# Editing a nanobody against a DUF2591 protein

Our target is a DUF2591 domain-containing protein from Enterobacteriaceae: MKVKTSQLTGRQLDFATAVSIGWGDGGYRERHLHILPEYTTGWMECGGVLTEFITGLALHNRKEHWIASALNGPSQVGKSPQEAICRAVVLARLGDEVDIPDELTN

Our starting binder is this nanobody: QVQLVESGGGLVQAGGSLRLSCAASGFTFSIVVMYWYRQAPGKEREWVAAIASNGRKSEYADSVKGRFTISRDNAKNTVYLQMNSLKPEDTAVYYCYVSFLGEYWGQGTQVTVSA

A model of the two together, with the target as the first chain:
């Protein structure tokens, strides 16, 4: 199922982030969903994404929204810094729509 | 530049154990899933195990479940494969693999299990 990058959250955003950095060998990604890295819920994995790909990260001055920019990409917003970071990387590397496995759509 | 270097292979009797290591460099190891594959003579390369970036979840091919354990040490940029209860069918070259801005394979380490 195609999903807009700006609408990705949770496990869908974790998946898109993993794909954007080259995860899987194509034929095995769907078989490995339970080991999908947790980019959107913590700093360990997201911190590596931040340092590898992100050129800007800021809190909106009215709070509750973070803004992130990846090299060569437009800014993305998120309710958390991880969400903004991951959306920015996905937009820059995969574009504004991503194919999401059916297992992650409900 | 990405490098993956496997070690720890050798000759072992059936029922024995070996521990393989894969030293990784040239990429952000802590954010990627790491894999072990193997290839027996005259066969296609087959997946053996995978481990999540934080090391907390892993997956195994059915043929090795309960006998092999994948682990990683992100401080040392190293992934391991503990192989127990080895069988002659486990004889193969074992490869470390990663997909991170490209696909990369190690040179492999030979495991030979004698009857």
């Amino acid at each position: 199922m195609k999903v807009k990058t700006s609408q990705l959250t949770g496990r869908q955003l974790d998946f898109a982030t993993a794909v954007s950095i080259g995860w899987g060998d194509g034929g095995y990604r769907e078989r490995h969903l339970h080991i999908l890295p947790e980019y959107t819920t913590g700093w360990m994995e997201c911190g590596g994404v931040l340092t590898e790909f992100i050129t800007g990260l800021a809190l909106h001055n009215r709070k509750e929204h973070w803004i992130a920019s990846a090299l060569n990409g437009p800014s993305q917003v998120g309710k958390s810094p991880q969400e903004a970071i991951c959306r920015a990387v996905v937009l820059a590397r995969l574009g504004d729509e991503v194919d999401i496995p059916d297992e992650l759509t409900n | 530049q990405v490098q993956l270097v496997e070690s720890g292979g050798g000759l072992v009797q059936a029922g024995g154990s070996l521990r393989l290591s894969c030293a990784a460099s040239g990429f952000t190891f802590s954010i990627v899933v790491m894999y072990w594959y193997r290839q027996a003579p005259g066969k296609e390369r087959e997946w053996v195990a995978a481990i999540a970036s934080n090391g907390r979840k892993s997956e195994y091919a059915d043929s090795v479940k309960g006998r092999f354990t994948i682990s990683r040490d992100n401080a040392k940029n190293t992934v391991y494969l503990q192989m127990n209860s080895l069988k002659p069918e486990d004889t193969a070259v074992y490869y470390c693999y990663v997909s991170f801005l490209g696909e990369y394979w190690g040179q492999g380490t030979q495991v030979t299990v004698s009857a």

Let's look at the site. The binder's CDR1 lies across the target's I21, W23 and P37 and the helix carrying E45 and V49. CDR2 faces target H32, H34 and I35, while CDR3 reaches I21 and F53. Numbering runs sequentially along each chain, with no antibody scheme.

Every structure and outcome here is computed rather than measured. Each variant is built on the best design so far, which we call the baseline.

## V33->I/S58->T/F100->I

Binder V33 rests on target W23, I35 and P37, S58 grazes H34 and I35, and F100 covers I21, E52 and F53. If these edits are made, binding is likely to be poorer. Positions 33 and 58 keep their partners, but I100 only brushes target I21 and G22, so the missing ring is the likely cost.

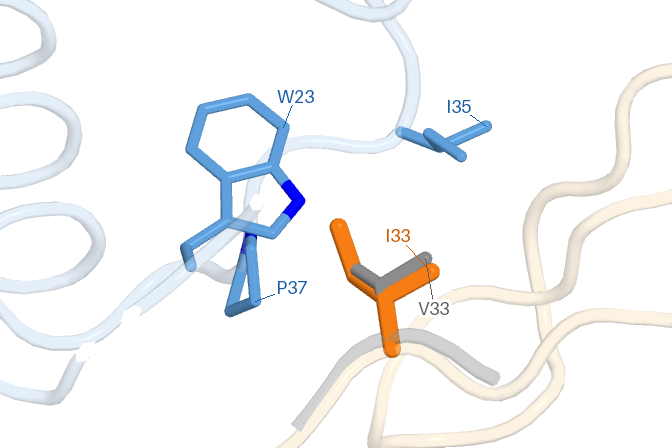
V33->I beside target W23, I35 and P37, with the old side chain gray, the new orange and the target blue. Throughout, dashed lines are the polar contacts of just the one model drawn; the text counts only contacts that most of the models share.

## I31->G/A50->N/N54->W

Binder I31 nestles among target I21, E45, G48 and V49; A50 skims H32 and I35, and N54 skims M44 and E45. Predicted binding worsens sharply. No reliable pose emerges, though stripping away I31's side chain plausibly removes a hydrophobic anchor.

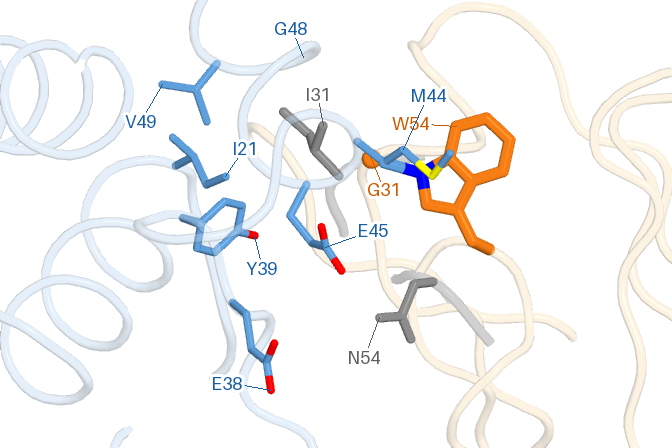
I31->G/N54->W with target I21, M44, E45 and V49.

## A50->S/F100->L

Binder A50 lies lightly against target H32 and I35, and F100 spans I21, E52 and F53. The computed verdict is strongly destabilizing for binding. Without a trustworthy pose, contacts cannot tell us why.

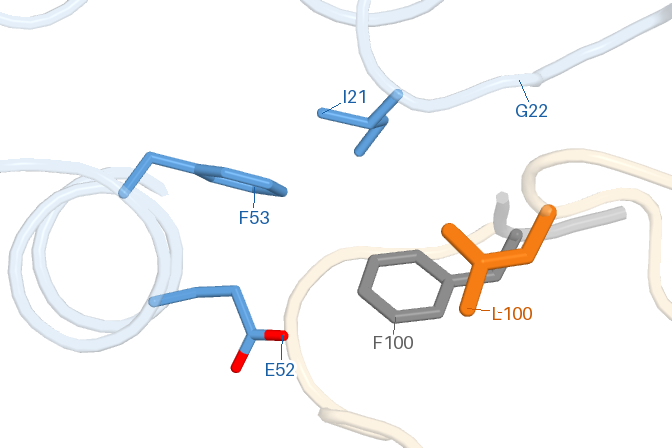
F100->L with target I21, E52 and F53.

## Y35->S/A50->P/L101->N

Alongside the marginal A50, we change binder Y35, which hydrogen-bonds to target W23, and L101, which touches F53 and pairs backbones with I21. With these edits, binding is likely to be poorer. P50 gains packing on target H32 and I35, but S35 loses contact and N101 has only a hydrogen bond to R93. The losses seem to outweigh the gains.

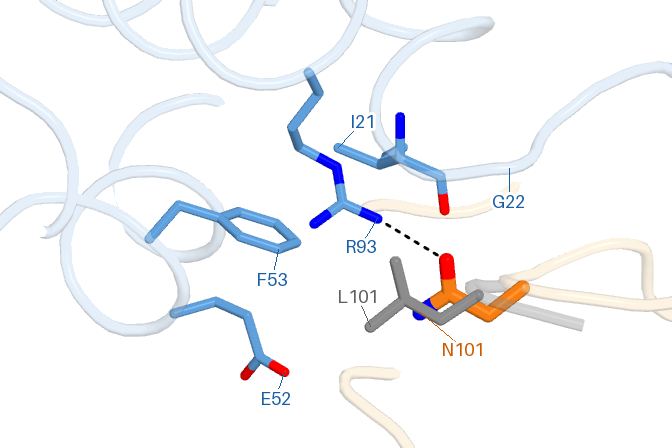
L101->N with target I21, F53 and R93.

## Y35->A/I51->V/E59->R

Binder Y35 meets target W23 and H32, I51 grazes I35, and E59 hydrogen-bonds to H32 and H34. Modelled binding worsens. V51 changes little, A35 loses contact, and R59 merely leans on target H34. Lost hydrogen bonds may be responsible.

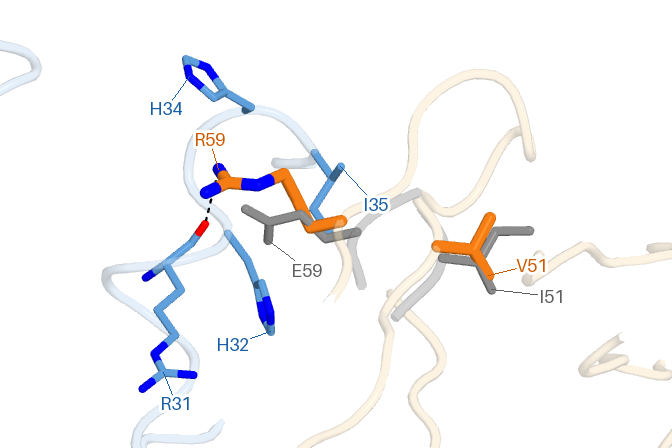
E59->R/I51->V with target H32, H34 and I35.

## V33->W/F100->Y/L101->K

Binder V33 occupies the target's W23, I35 and P37 patch, while F100 and L101 share I21 and F53. The prediction is heavily destabilizing, with no dependable pose. Crowding by tryptophan and a charge on a nonpolar surface are both possible causes.

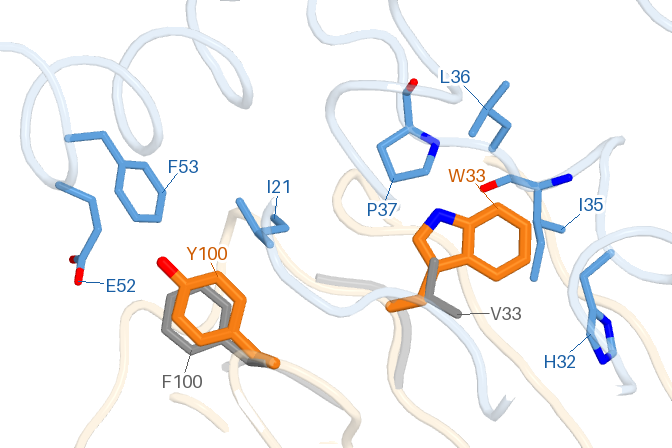
V33->W/F100->Y laid onto the earlier design's pose, with target I21, I35, P37 and F53.

## Y35->V/S99->N/F100->L

Binder Y35 bonds to target W23, S99 bonds to the G22 backbone, and F100 covers I21, E52 and F53. If we make these edits, expect poorer binding. N99 preserves its bond, but V35 loses contact and L100 reaches only target I21. Both aromatic rings probably supply useful reach.

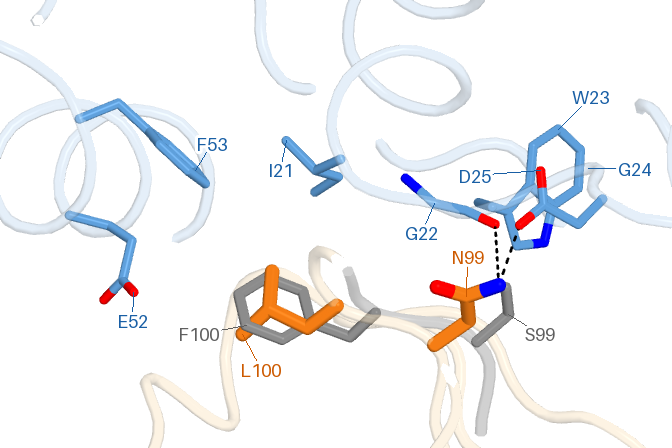
S99->N/F100->L with target I21, G22 and F53.

## V32->A/V33->P

In CDR1, V32 brushes target I21, and V33 sits on W23, I35 and P37. Computed binding worsens. A32 makes no steady contact, P33 lets go of target I35, and binder E59 loses its bond to H34. Thinner packing may explain it.

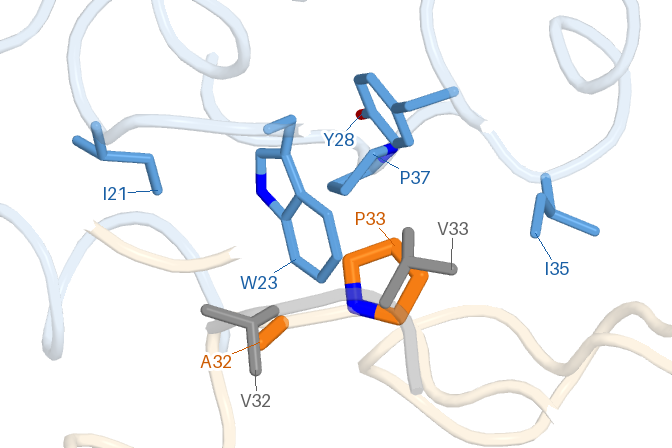
V32->A/V33->P with target I21, W23, I35 and P37.

## S30->T/V33->P/A52->G

Binder S30 scarcely reaches target E45, V33 fills its patch around P37, and A52 rests on I35. The predicted verdict is stabilizing, and these edits enter the baseline. T30 now meets target M44, and P33 keeps W23, I35 and P37, although G52 only grazes I35 and binder E59 loses its H34 bond. Proline also appeared in the previous variant, so its companions probably make the difference.

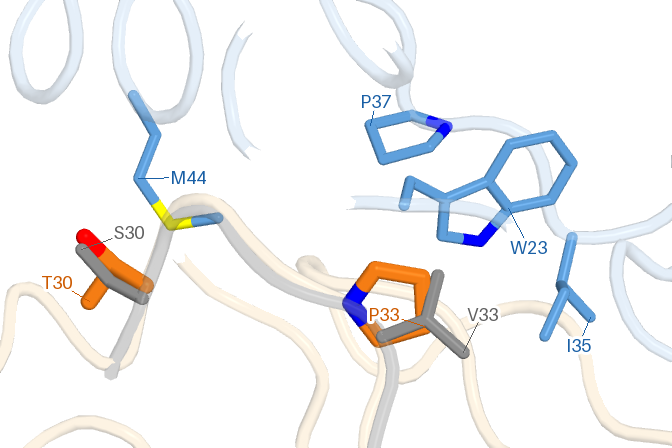
S30->T/V33->P with target W23, I35, P37 and M44.

## I31->V/S99->P

Binder I31 contacts target I21, E45, G48 and V49, and S99 bonds to G22. With these edits, binding is likely to be far poorer. V31 keeps the backbone bond to target Y39 but packs only against G48. P99, lacking a hydroxyl, trades its bond for contact with target W23. Either loss could matter.

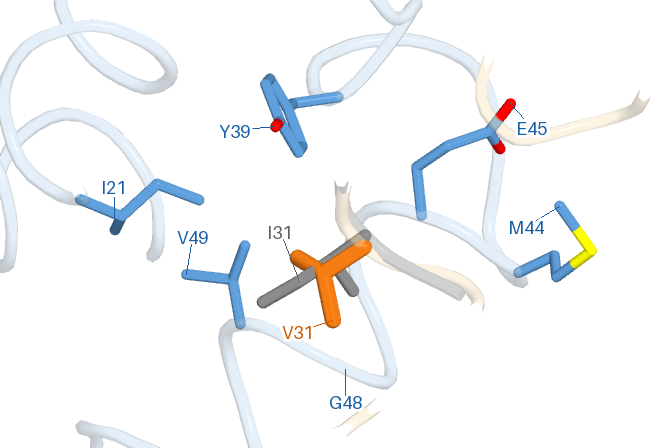
I31->V with target I21, Y39, G48 and V49.

## P33->I/S53->T

Binder P33 lies on target W23, I35 and P37, while S53 touches P37 and hydrogen-bonds to E45. Predicted binding improves, and both edits join the baseline. I33 keeps the same partners, and T53 keeps its bond while adding packing on target E45, plausibly through its extra methyl. Elsewhere, binder Y35 reaches target Y28, E59 regains its H34 bond, and E103 leaves the like-charged D25.

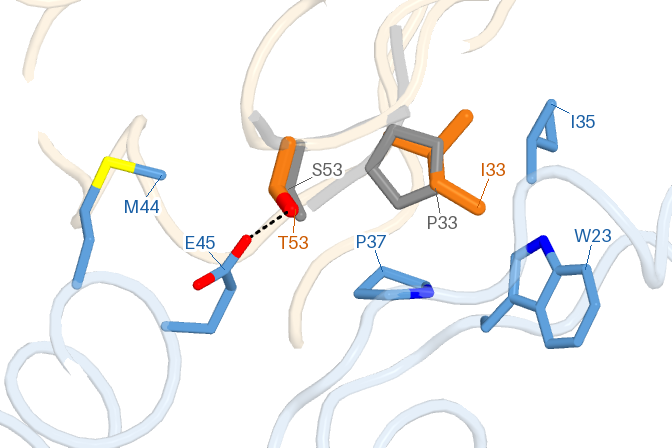
P33->I/S53->T with target W23, I35, P37 and E45.

## G52->Y/K57->M/L101->I

Binder G52 skims target I35, K57 lies along H34 and I35 and bonds to the H34 backbone, and L101 engages I21 and F53. The modelled verdict is severely destabilizing. No credible pose results, so we can only suspect that tyrosine lacks room.

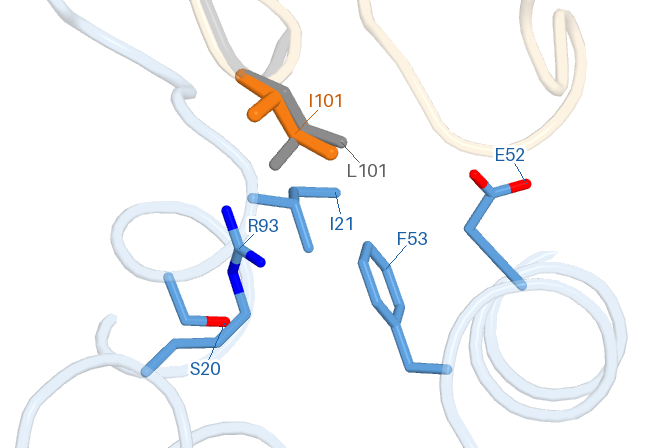
L101->I with target I21, F53 and R93.

## I33->V/F100->S

Binder I33 covers target W23, I35 and P37, and F100 covers I21, E52 and F53. If both shrink, binding is likely to be poorer. V33 loses target I35, and S100 offers just a hydrogen bond to the I21 backbone, apparently a poor exchange for nonpolar packing.

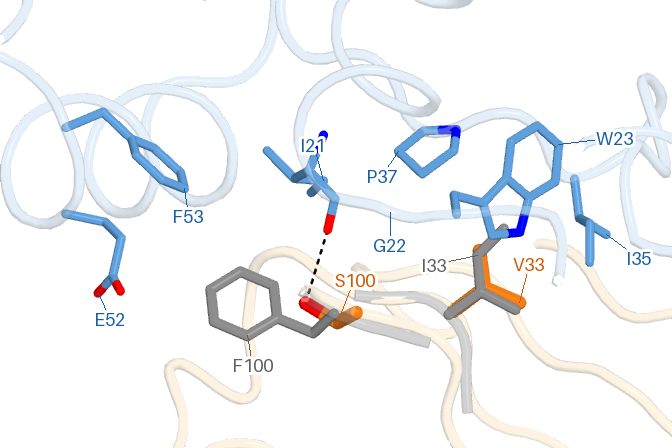
I33->V/F100->S with target I21, W23, I35 and F53.

## G52->Y/F100->M

Binder G52 sits near target I35, and F100 presses on I21, E52 and F53. Computed binding worsens greatly, and the pose is unresolved. Both variants with Y52 behave this way, which suggests crowding, though neither isolates that edit.

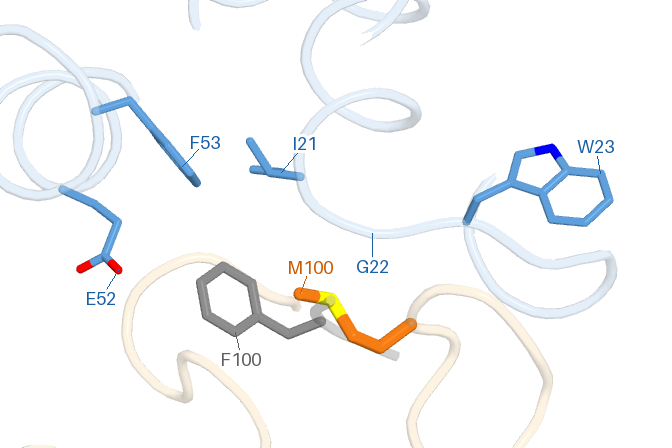
F100->M with target I21, E52 and F53.

## I31->L/L101->D

Binder I31 fits between target I21 and the E45 helix, and L101 rests on I21 and F53. The prediction is strongly destabilizing. L31 swaps target E45 for E52. D101 keeps its backbone bond and forms a salt bridge with target R93, but that seems insufficient to repay the lost hydrophobic contacts.

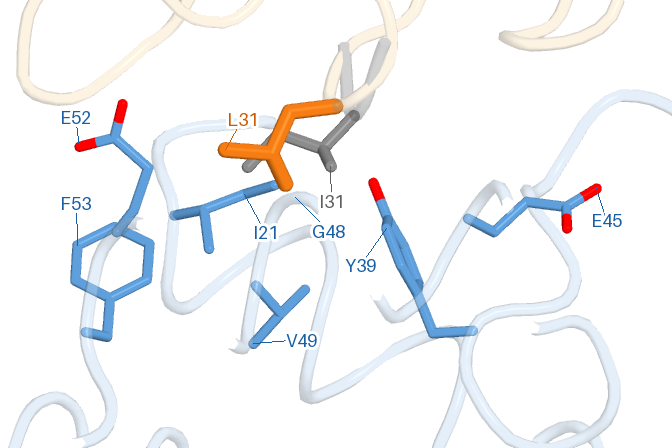
I31->L with target I21, E45, V49 and E52.

## T30->P/I31->L/L101->F

Binder T30 touches target M44, I31 lies against the E45 helix, and L101 meets I21 and F53. With these edits, expect much poorer binding. F101 adds target R93 but loses the backbone bond to I21; P30 releases M44, L31 releases E45, and binder T53 loses its E45 bond. Side-chain shape appears to matter beyond hydrophobicity.

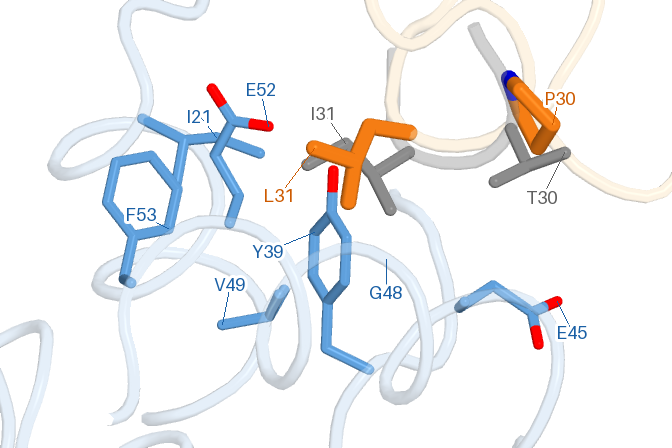
T30->P/I31->L with target I21, E45, G48 and V49.

## T28->I/I33->V/F100->L

Binder T28 hydrogen-bonds to target E52, I33 spans W23, I35 and P37, and F100 spans I21, E52 and F53. Predicted binding worsens. I28 lies against target G48, T51 and E52 without that bond, while V33 retains only P37 and L100 only I21. The smaller side chains probably leave their patches underfilled.

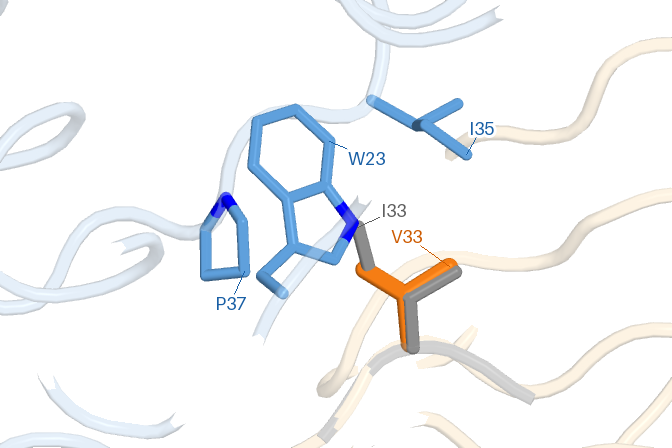
I33->V with target W23, I35 and P37.

## What this target wants

The best design carries S30->T/V33->I/A52->G/S53->T and is predicted to bind far better than the start, with a confidently modelled interface: QVQLVESGGGLVQAGGSLRLSCAASGFTFTIVIMYWYRQAPGKEREWVAAIGTNGRKSEYADSVKGRFTISRDNAKNTVYLQMNSLKPEDTAVYYCYVSFLGEYWGQGTQVTVSA

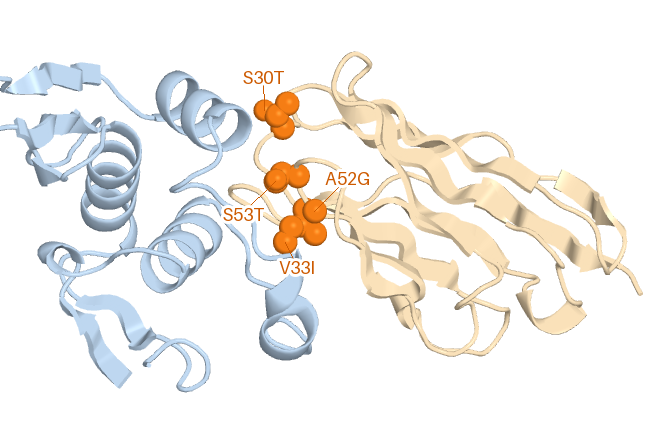
The final complex, with the target pale blue, the binder pale orange and side chains that differ from the start as orange spheres.

The predictions favor closely fitted nonpolar side chains on the binder: isoleucine at 31 against target I21 and the E45 helix, isoleucine at 33 over W23, I35 and P37, and F100 with L101 on I21 and F53.

Around them, they favor residues that both pack and hydrogen-bond: binder T28 to target E52, Y35 to W23, T53 to E45, and K57 and E59 to H34. Binder T30 adds contact with target M44, and S99 bonds to the G22 backbone.

They argue against bulk at binder position 52, removing the rings at 35 and 100, reshaping I31, and giving up L101's packing for a polar link to target R93. Because the edits always come in groups, each of these preferences remains an inference.